# Mutating a minibinder against an EthD domain-containing protein

An aspartate sits among aromatic and aliphatic side chains on a largely helical face of the target, an EthD domain-containing protein. A 72-residue minibinder was modeled against this face. All structures here were computed, and the outcomes are predictions drawn from them, not measurements.

Target sequence: MAKHRQYKLTTLLKRRSDITEHEFHRYWSEKHPLVVNQWLVKHGVVKYVQYHTPSQFREECEFGQGSSHIAEFDGYVELTVPNIDALKDAFKDPFYKSHVAPDEAAFIDAQETRRTFGYEELYIEGSKIEQN

Starting binder: MSFLERLYKALKKLSAENPKIKKYYEKVKELYKKVKEKGYITKEEESEAYRLYFRANMVDDKLHLKYFQGDQ

Modelled complex:
Amino acid sequence: MAKHRQYKLTTLLKRRSDITEHEFHRYWSEKHPLVVNQWLVKHGVVKYVQYHTPSQFREECEFGQGSSHIAEFDGYVELTVPNIDALKDAFKDPFYKSHVAPDEAAFIDAQETRRTFGYEELYIEGSKIEQN
Amino acid sequence: MSFLERLYKALKKLSAENPKIKKYYEKVKELYKKVKEKGYITKEEESEAYRLYFRANMVDDKLHLKYFQGDQ
């Protein structure tokens, strides 16, 4: 098959104001996956990626265009799924409310999160141009 | 069971085996007693409970892996 669509939920995150960048990235990397990994697998998530964007890296993407083009999120999570129904089922699972949501609230500023849902098309992987 | 009550019970058990957790247990115990006496929790108190949960997990992740899990 030349093209097989996988859909992606992307959630942009800001840390709680009462924790440091180091604390946010450490908790997210080392602690949070232990709570969520099995729940995500249970609901058919194909890929779970954390994209960490600490402030020390933000100036690297200015590219002569001005600092106003630099987004100031602490990171974002990408969940690749076969369809949106998998995610809807995941959020209906009592485990989300009882375990995942409290763990999110512990380090994420929920008021500042932003979400997109869409699909990806792969054009280059491993320095090789892909046939889509 | 409320998040604060779950946290109190979990930290009570964990503090018995890890002295580094005792200060978080004591803070949550004080918060839980206050909330239980007055019969409601404010947004500020709920936020403090989440802050204490975070700090405790940074010290000992058995909190969220074992004692906070409920039925796992």

That aspartate, target D103, initially hydrogen-bonded to binder Y53 and H64. The binder's third helix supplied most of the interface. Each design was compared with the parent sequence, the best so far, and mutations were carried forward only where stated.

## 1. R6K

R6K left the ranking essentially unchanged. In the binder's first helix, lysine kept arginine's hydrogen bond to the backbone of target S98, suggesting that either flexible donor could serve.

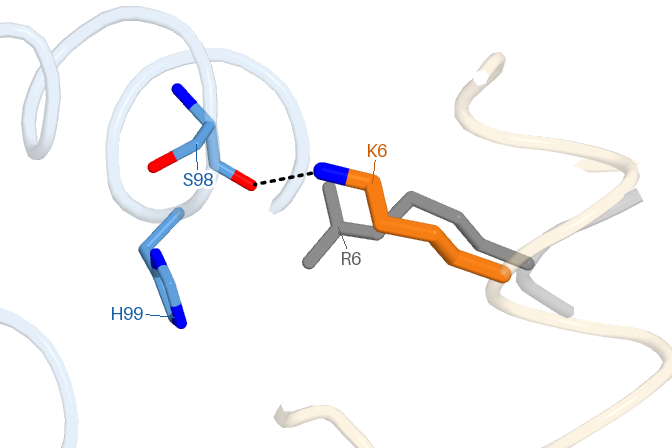
R6K beside target S98 and H99, with the old side chain gray, the new one orange and target residues blue. In every panel, a dashed line is a polar contact in that particular model; only those that persist from model to model count as bonds in the text.

## 2. Y53R/L65I

Y53R/L65I ranked far lower. Binder Y53 had hydrogen-bonded to target D103 and rested against it and A106, while L65, in the fourth helix, touched target L34. The mutant could not be placed reliably, and this design alone could not separate the two effects.

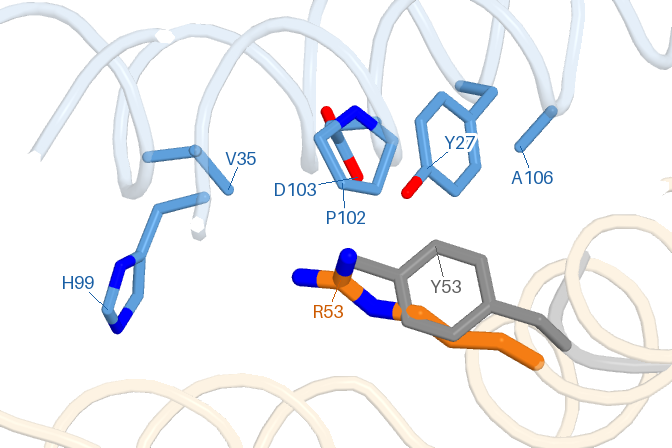
Y53R with target residues including D103 and A106.

## 3. N57D/H64D

N57D/H64D was expected to hurt greatly. Binder N57 had lain against target Y27, and H64 had met target K31, V35 and D103. No dependable binding arrangement emerged. New negative charge near D103 may have been unfavorable, though neither mutation was isolated.

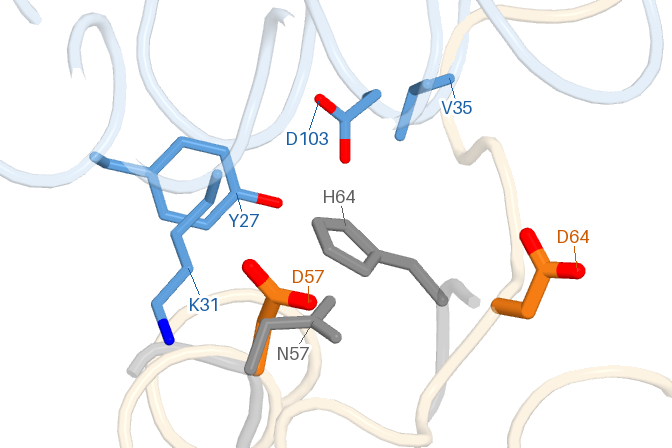
N57D/H64D laid onto the parent's pose, near target Y27, K31, V35 and D103.

## 4. Y50W

Y50W ranked lower. Tyrosine, in the third helix, had contacted target P102 and A105. Tryptophan kept only A105, and binder H64 lost its hydrogen bond to target D103. The larger ring may have been awkward to accommodate.

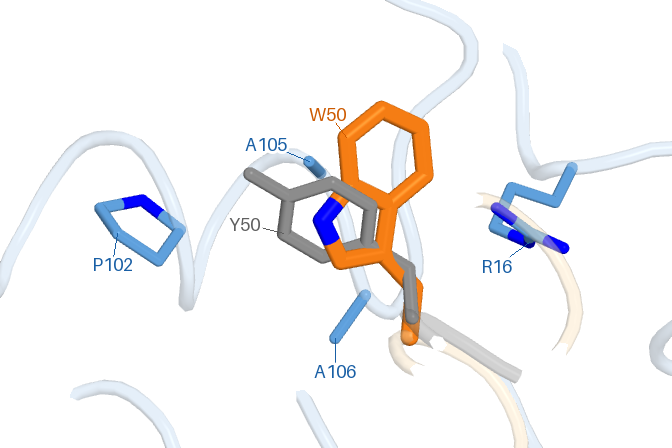
Y50W beside target R16, P102, A105 and A106.

## 5. Y50R/R55P

With Y50R/R55P, the ranking fell sharply. Binder R55 had formed a salt bridge with target E23 and a hydrogen bond to the D18 backbone, but the mutant's placement was too uncertain to assign contacts. Proline cannot make those side-chain interactions and may have distorted the third helix. Replacing binder Y50 with a positive charge near target R16 could also have contributed.

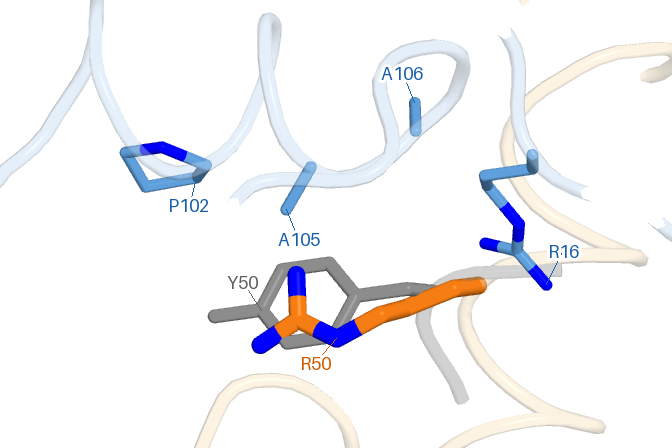
Y50R beside target R16, P102, A105 and A106.

## 6. R6M/H64N

R6M/H64N ranked about level with the parent sequence. Methionine lost the hydrogen bond to target S98 and only grazed S98 and H99. Asparagine kept histidine's contact with target V35 but gave up K31 and D103. Both hydrogen bonds therefore seemed dispensable, at least in this combination.

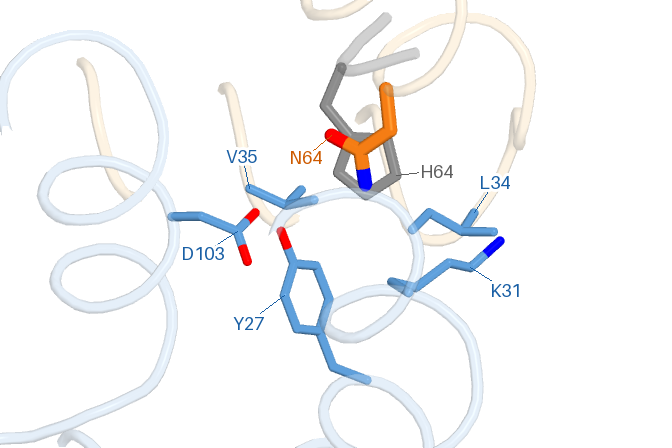
H64N with target residues including K31, V35 and D103.

## 7. Y53R

Y53R alone ranked far lower. Again the binder had no reliable placement, so this mutation sufficed to cause a drop like that of design 2. Although arginine might seem a natural partner for target D103, tyrosine probably fitted better because its rigid ring covered target A106 while presenting a hydroxyl to the aspartate.

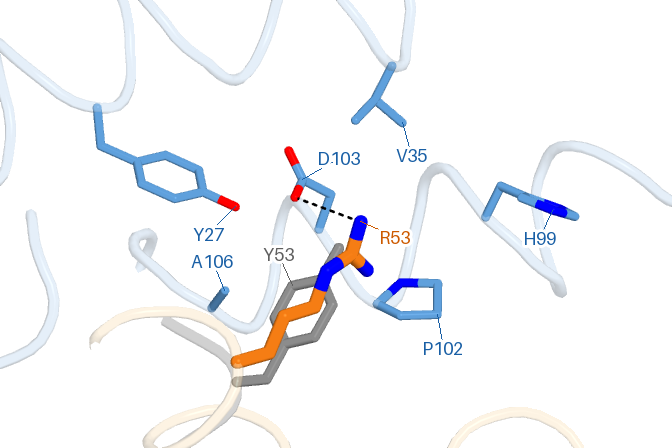
Y53R among target Y27, V35, H99, P102, D103 and A106.

## 8. N57H

N57H made little difference to the ranking. Histidine still lay against target Y27, and added hydrogen bonds to Y27 and D103 as well as contact with K31. Meanwhile, binder H64 lost its D103 bond and K31 packing. The two histidines may simply have traded partners.

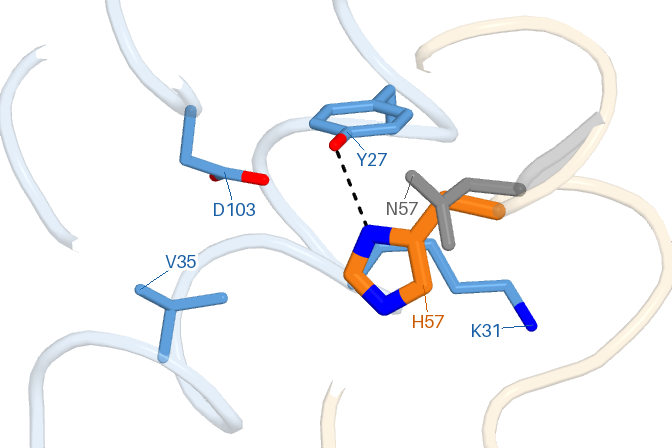
N57H near target Y27, K31, V35 and D103.

## 9. Y50I

Y50I was expected neither to help nor to hurt. Isoleucine left target P102 and settled against A105 and A106. A branched aliphatic side chain apparently suited these alanines, which made the lost P102 contact an unlikely explanation for the tryptophan result.

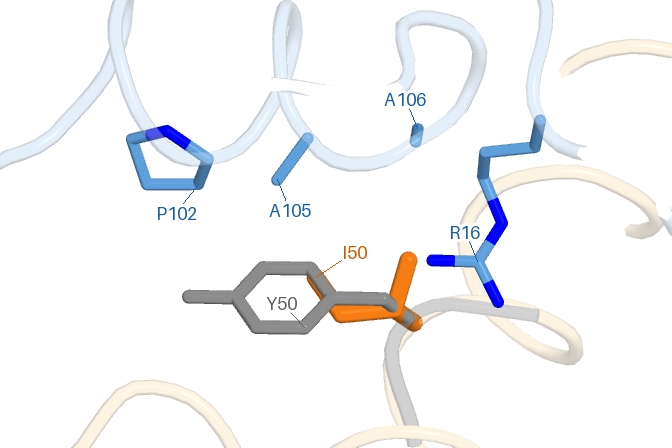
Y50I beside target R16, P102, A105 and A106.

## 10. H64L

H64L ranked higher and became the parent sequence. Histidine's contacts with target K31, V35 and D103 disappeared, and leucine found no consistent partner. The backbones of binder D60 and D61 gained hydrogen bonds to target K31, and binder K62 reached target L34. Losses included the salt bridge between binder D61 and target K31.

These contacts did not clearly explain the gain. Leucine favors helices and may have steadied the fourth helix.

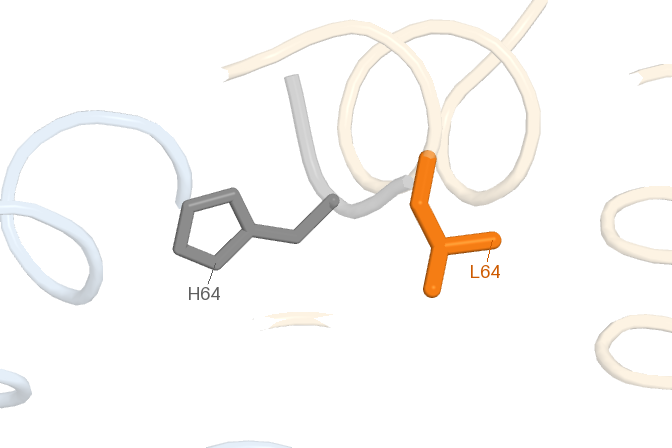
H64L, with the old binder laid onto the new pose and no target residue close enough to draw.

## 11. Y50E

Y50E ranked about the same as the new parent sequence. Glutamate exchanged tyrosine's contact with target P102 for A106, kept A105 and formed a salt bridge with target R16. The charge pairing may only have offset the cost of removing water from the carboxylate.

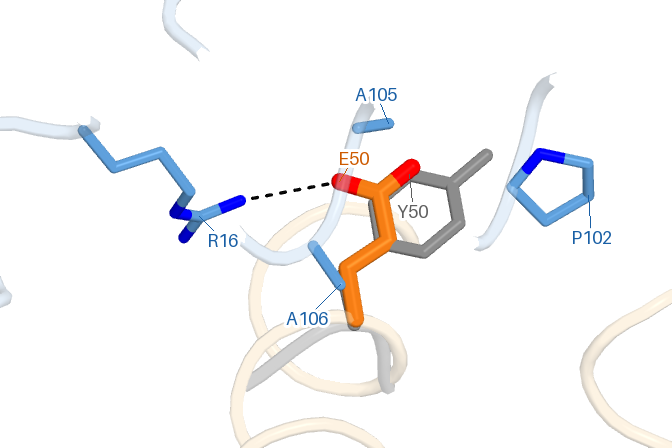
Y50E beside target R16, P102, A105 and A106.

## 12. F54T/R55N

F54T/R55N ranked much lower. Binder F54 had nestled among target I19, E23, Y27, A106 and F107, whereas threonine only touched Y27 and hydrogen-bonded to the A106 backbone. Asparagine merely brushed target E23, losing arginine's salt bridge there and its bond to D18. Reduced hydrophobic burial, lost charge pairing or both could have been responsible.

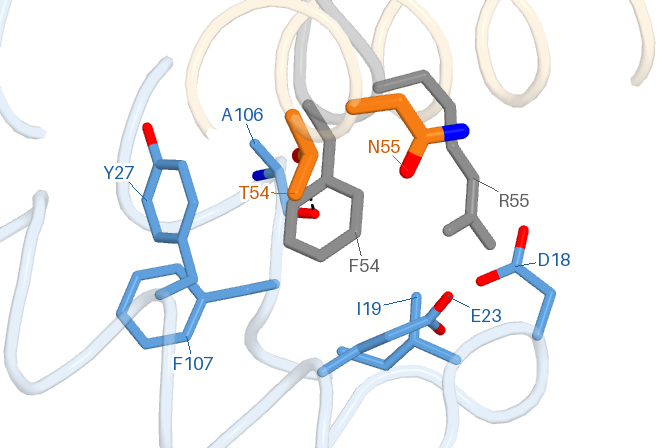
F54T/R55N among target D18, I19, E23, Y27, A106 and F107.

## 13. L63F/K66A

L63F/K66A ranked far higher, and both mutations joined H64L in the parent sequence. Neither fourth-helix position touched the target consistently, before or after. Elsewhere, binder N57 gained packing and a hydrogen bond with target Y27, and binder S47 regained a backbone hydrogen bond with target R16. The contacts acquired by binder residues 60–62 in design 10 disappeared.

The benefit was probably indirect, perhaps through internal packing by phenylalanine or alanine's preference for helices. Neither mutation could be credited alone.

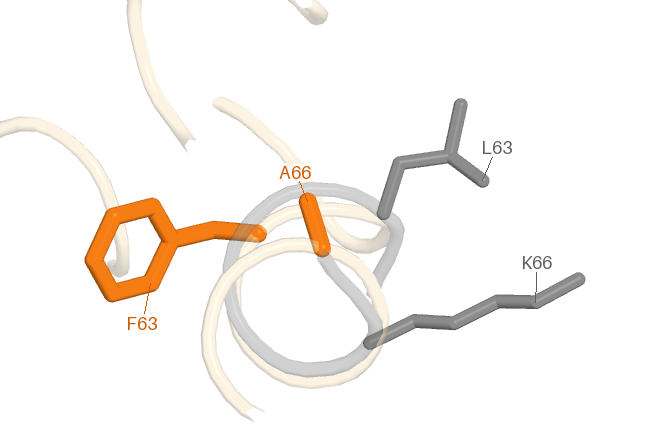
L63F/K66A, with the old binder laid onto the new pose and no target residue near enough to show.

## 14. M58Y

The ranking hardly moved with M58Y. Like methionine, tyrosine lay against target E23, R26 and Y27. This third-helix position seemed to have room for a ring without gaining anything from it.

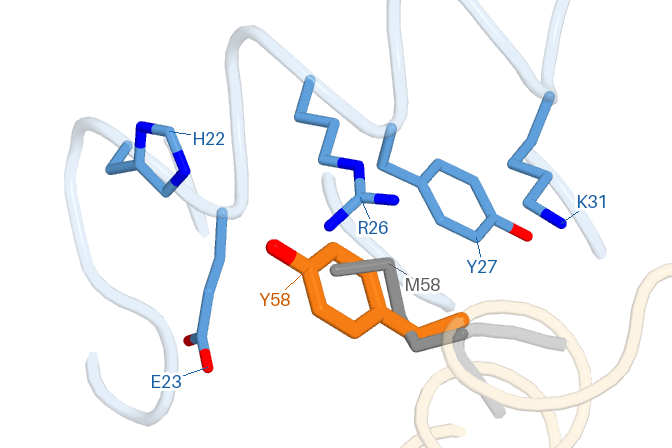
M58Y with target residues including E23, R26 and Y27.

## 15. F54M/R55W

F54M/R55W was expected to hurt. Methionine retained phenylalanine's contacts with target I19, Y27 and A106 but lost E23 and F107. Tryptophan leaned on target E23 without arginine's salt bridge or its bond to D18. The drop was milder than in design 12, possibly because more hydrophobic packing survived, although the parent sequences differed and both positions again changed together.

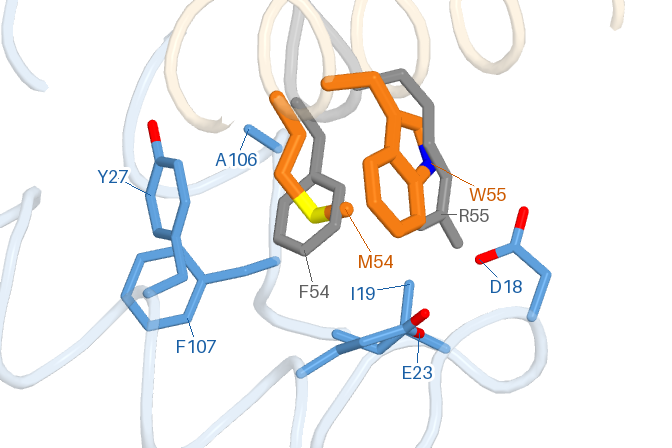
F54M/R55W among target D18, I19, E23, Y27, A106 and F107.

## 16. L64E

L64E ranked lower. In this parent sequence, binder L64 had come to rest against target L34 and V35. Glutamate kept those contacts but put a carboxylate beside nonpolar side chains and close to target D103, so poor solvation and charge repulsion were plausible causes.

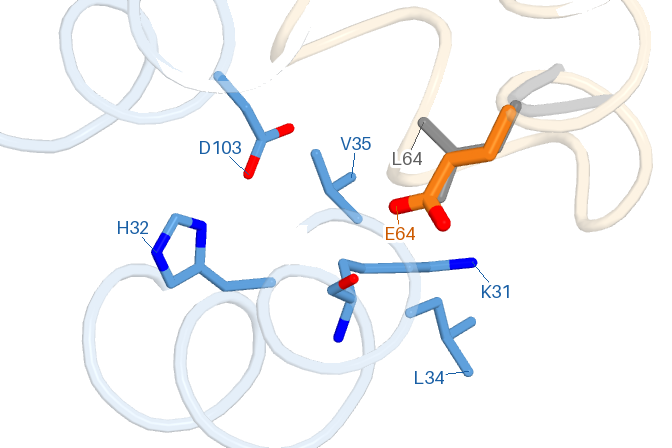
L64E near target K31, H32, L34, V35 and D103.

## The final design and what the target favors

The best design was H64L/L63F/K66A, which ranked far higher than the starting binder and had a confidently predicted interface.

Final sequence: MSFLERLYKALKKLSAENPKIKKYYEKVKELYKKVKEKGYITKEEESEAYRLYFRANMVDDKFLLAYFQGDQ

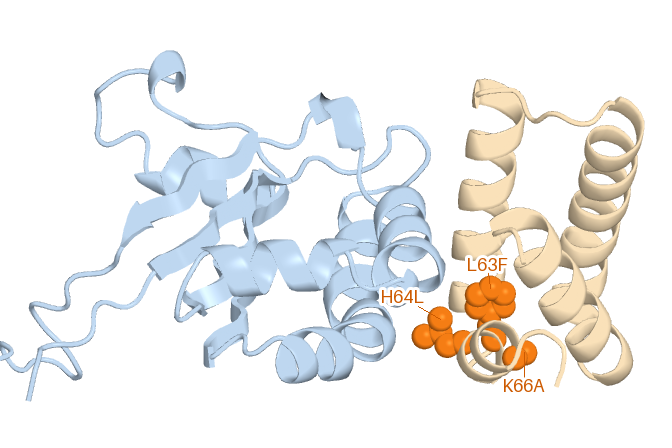
The final complex, with the target pale blue, the binder pale orange and side chains that differ from the start as orange spheres.

The predictions favored a third helix with tyrosine at binder position 53 to meet target D103 and A106. They also favored phenylalanine at 54, against target I19, Y27 and F107, together with arginine at 55, paired with target E23. In the fourth helix, leucine was preferred at 64, near target L34 and V35, along with the combination of F63 and A66 outside the interface.

Other binder positions were more permissive: 6 accepted lysine or, alongside H64N, methionine; 50 took isoleucine or glutamate; 57 took histidine; and 58 took tyrosine. The predictions argued against arginine at 53, tryptophan at 50 and negative charge near target D103. On the evidence of paired mutations only, they also disfavored proline in the third helix and replacing F54 and R55.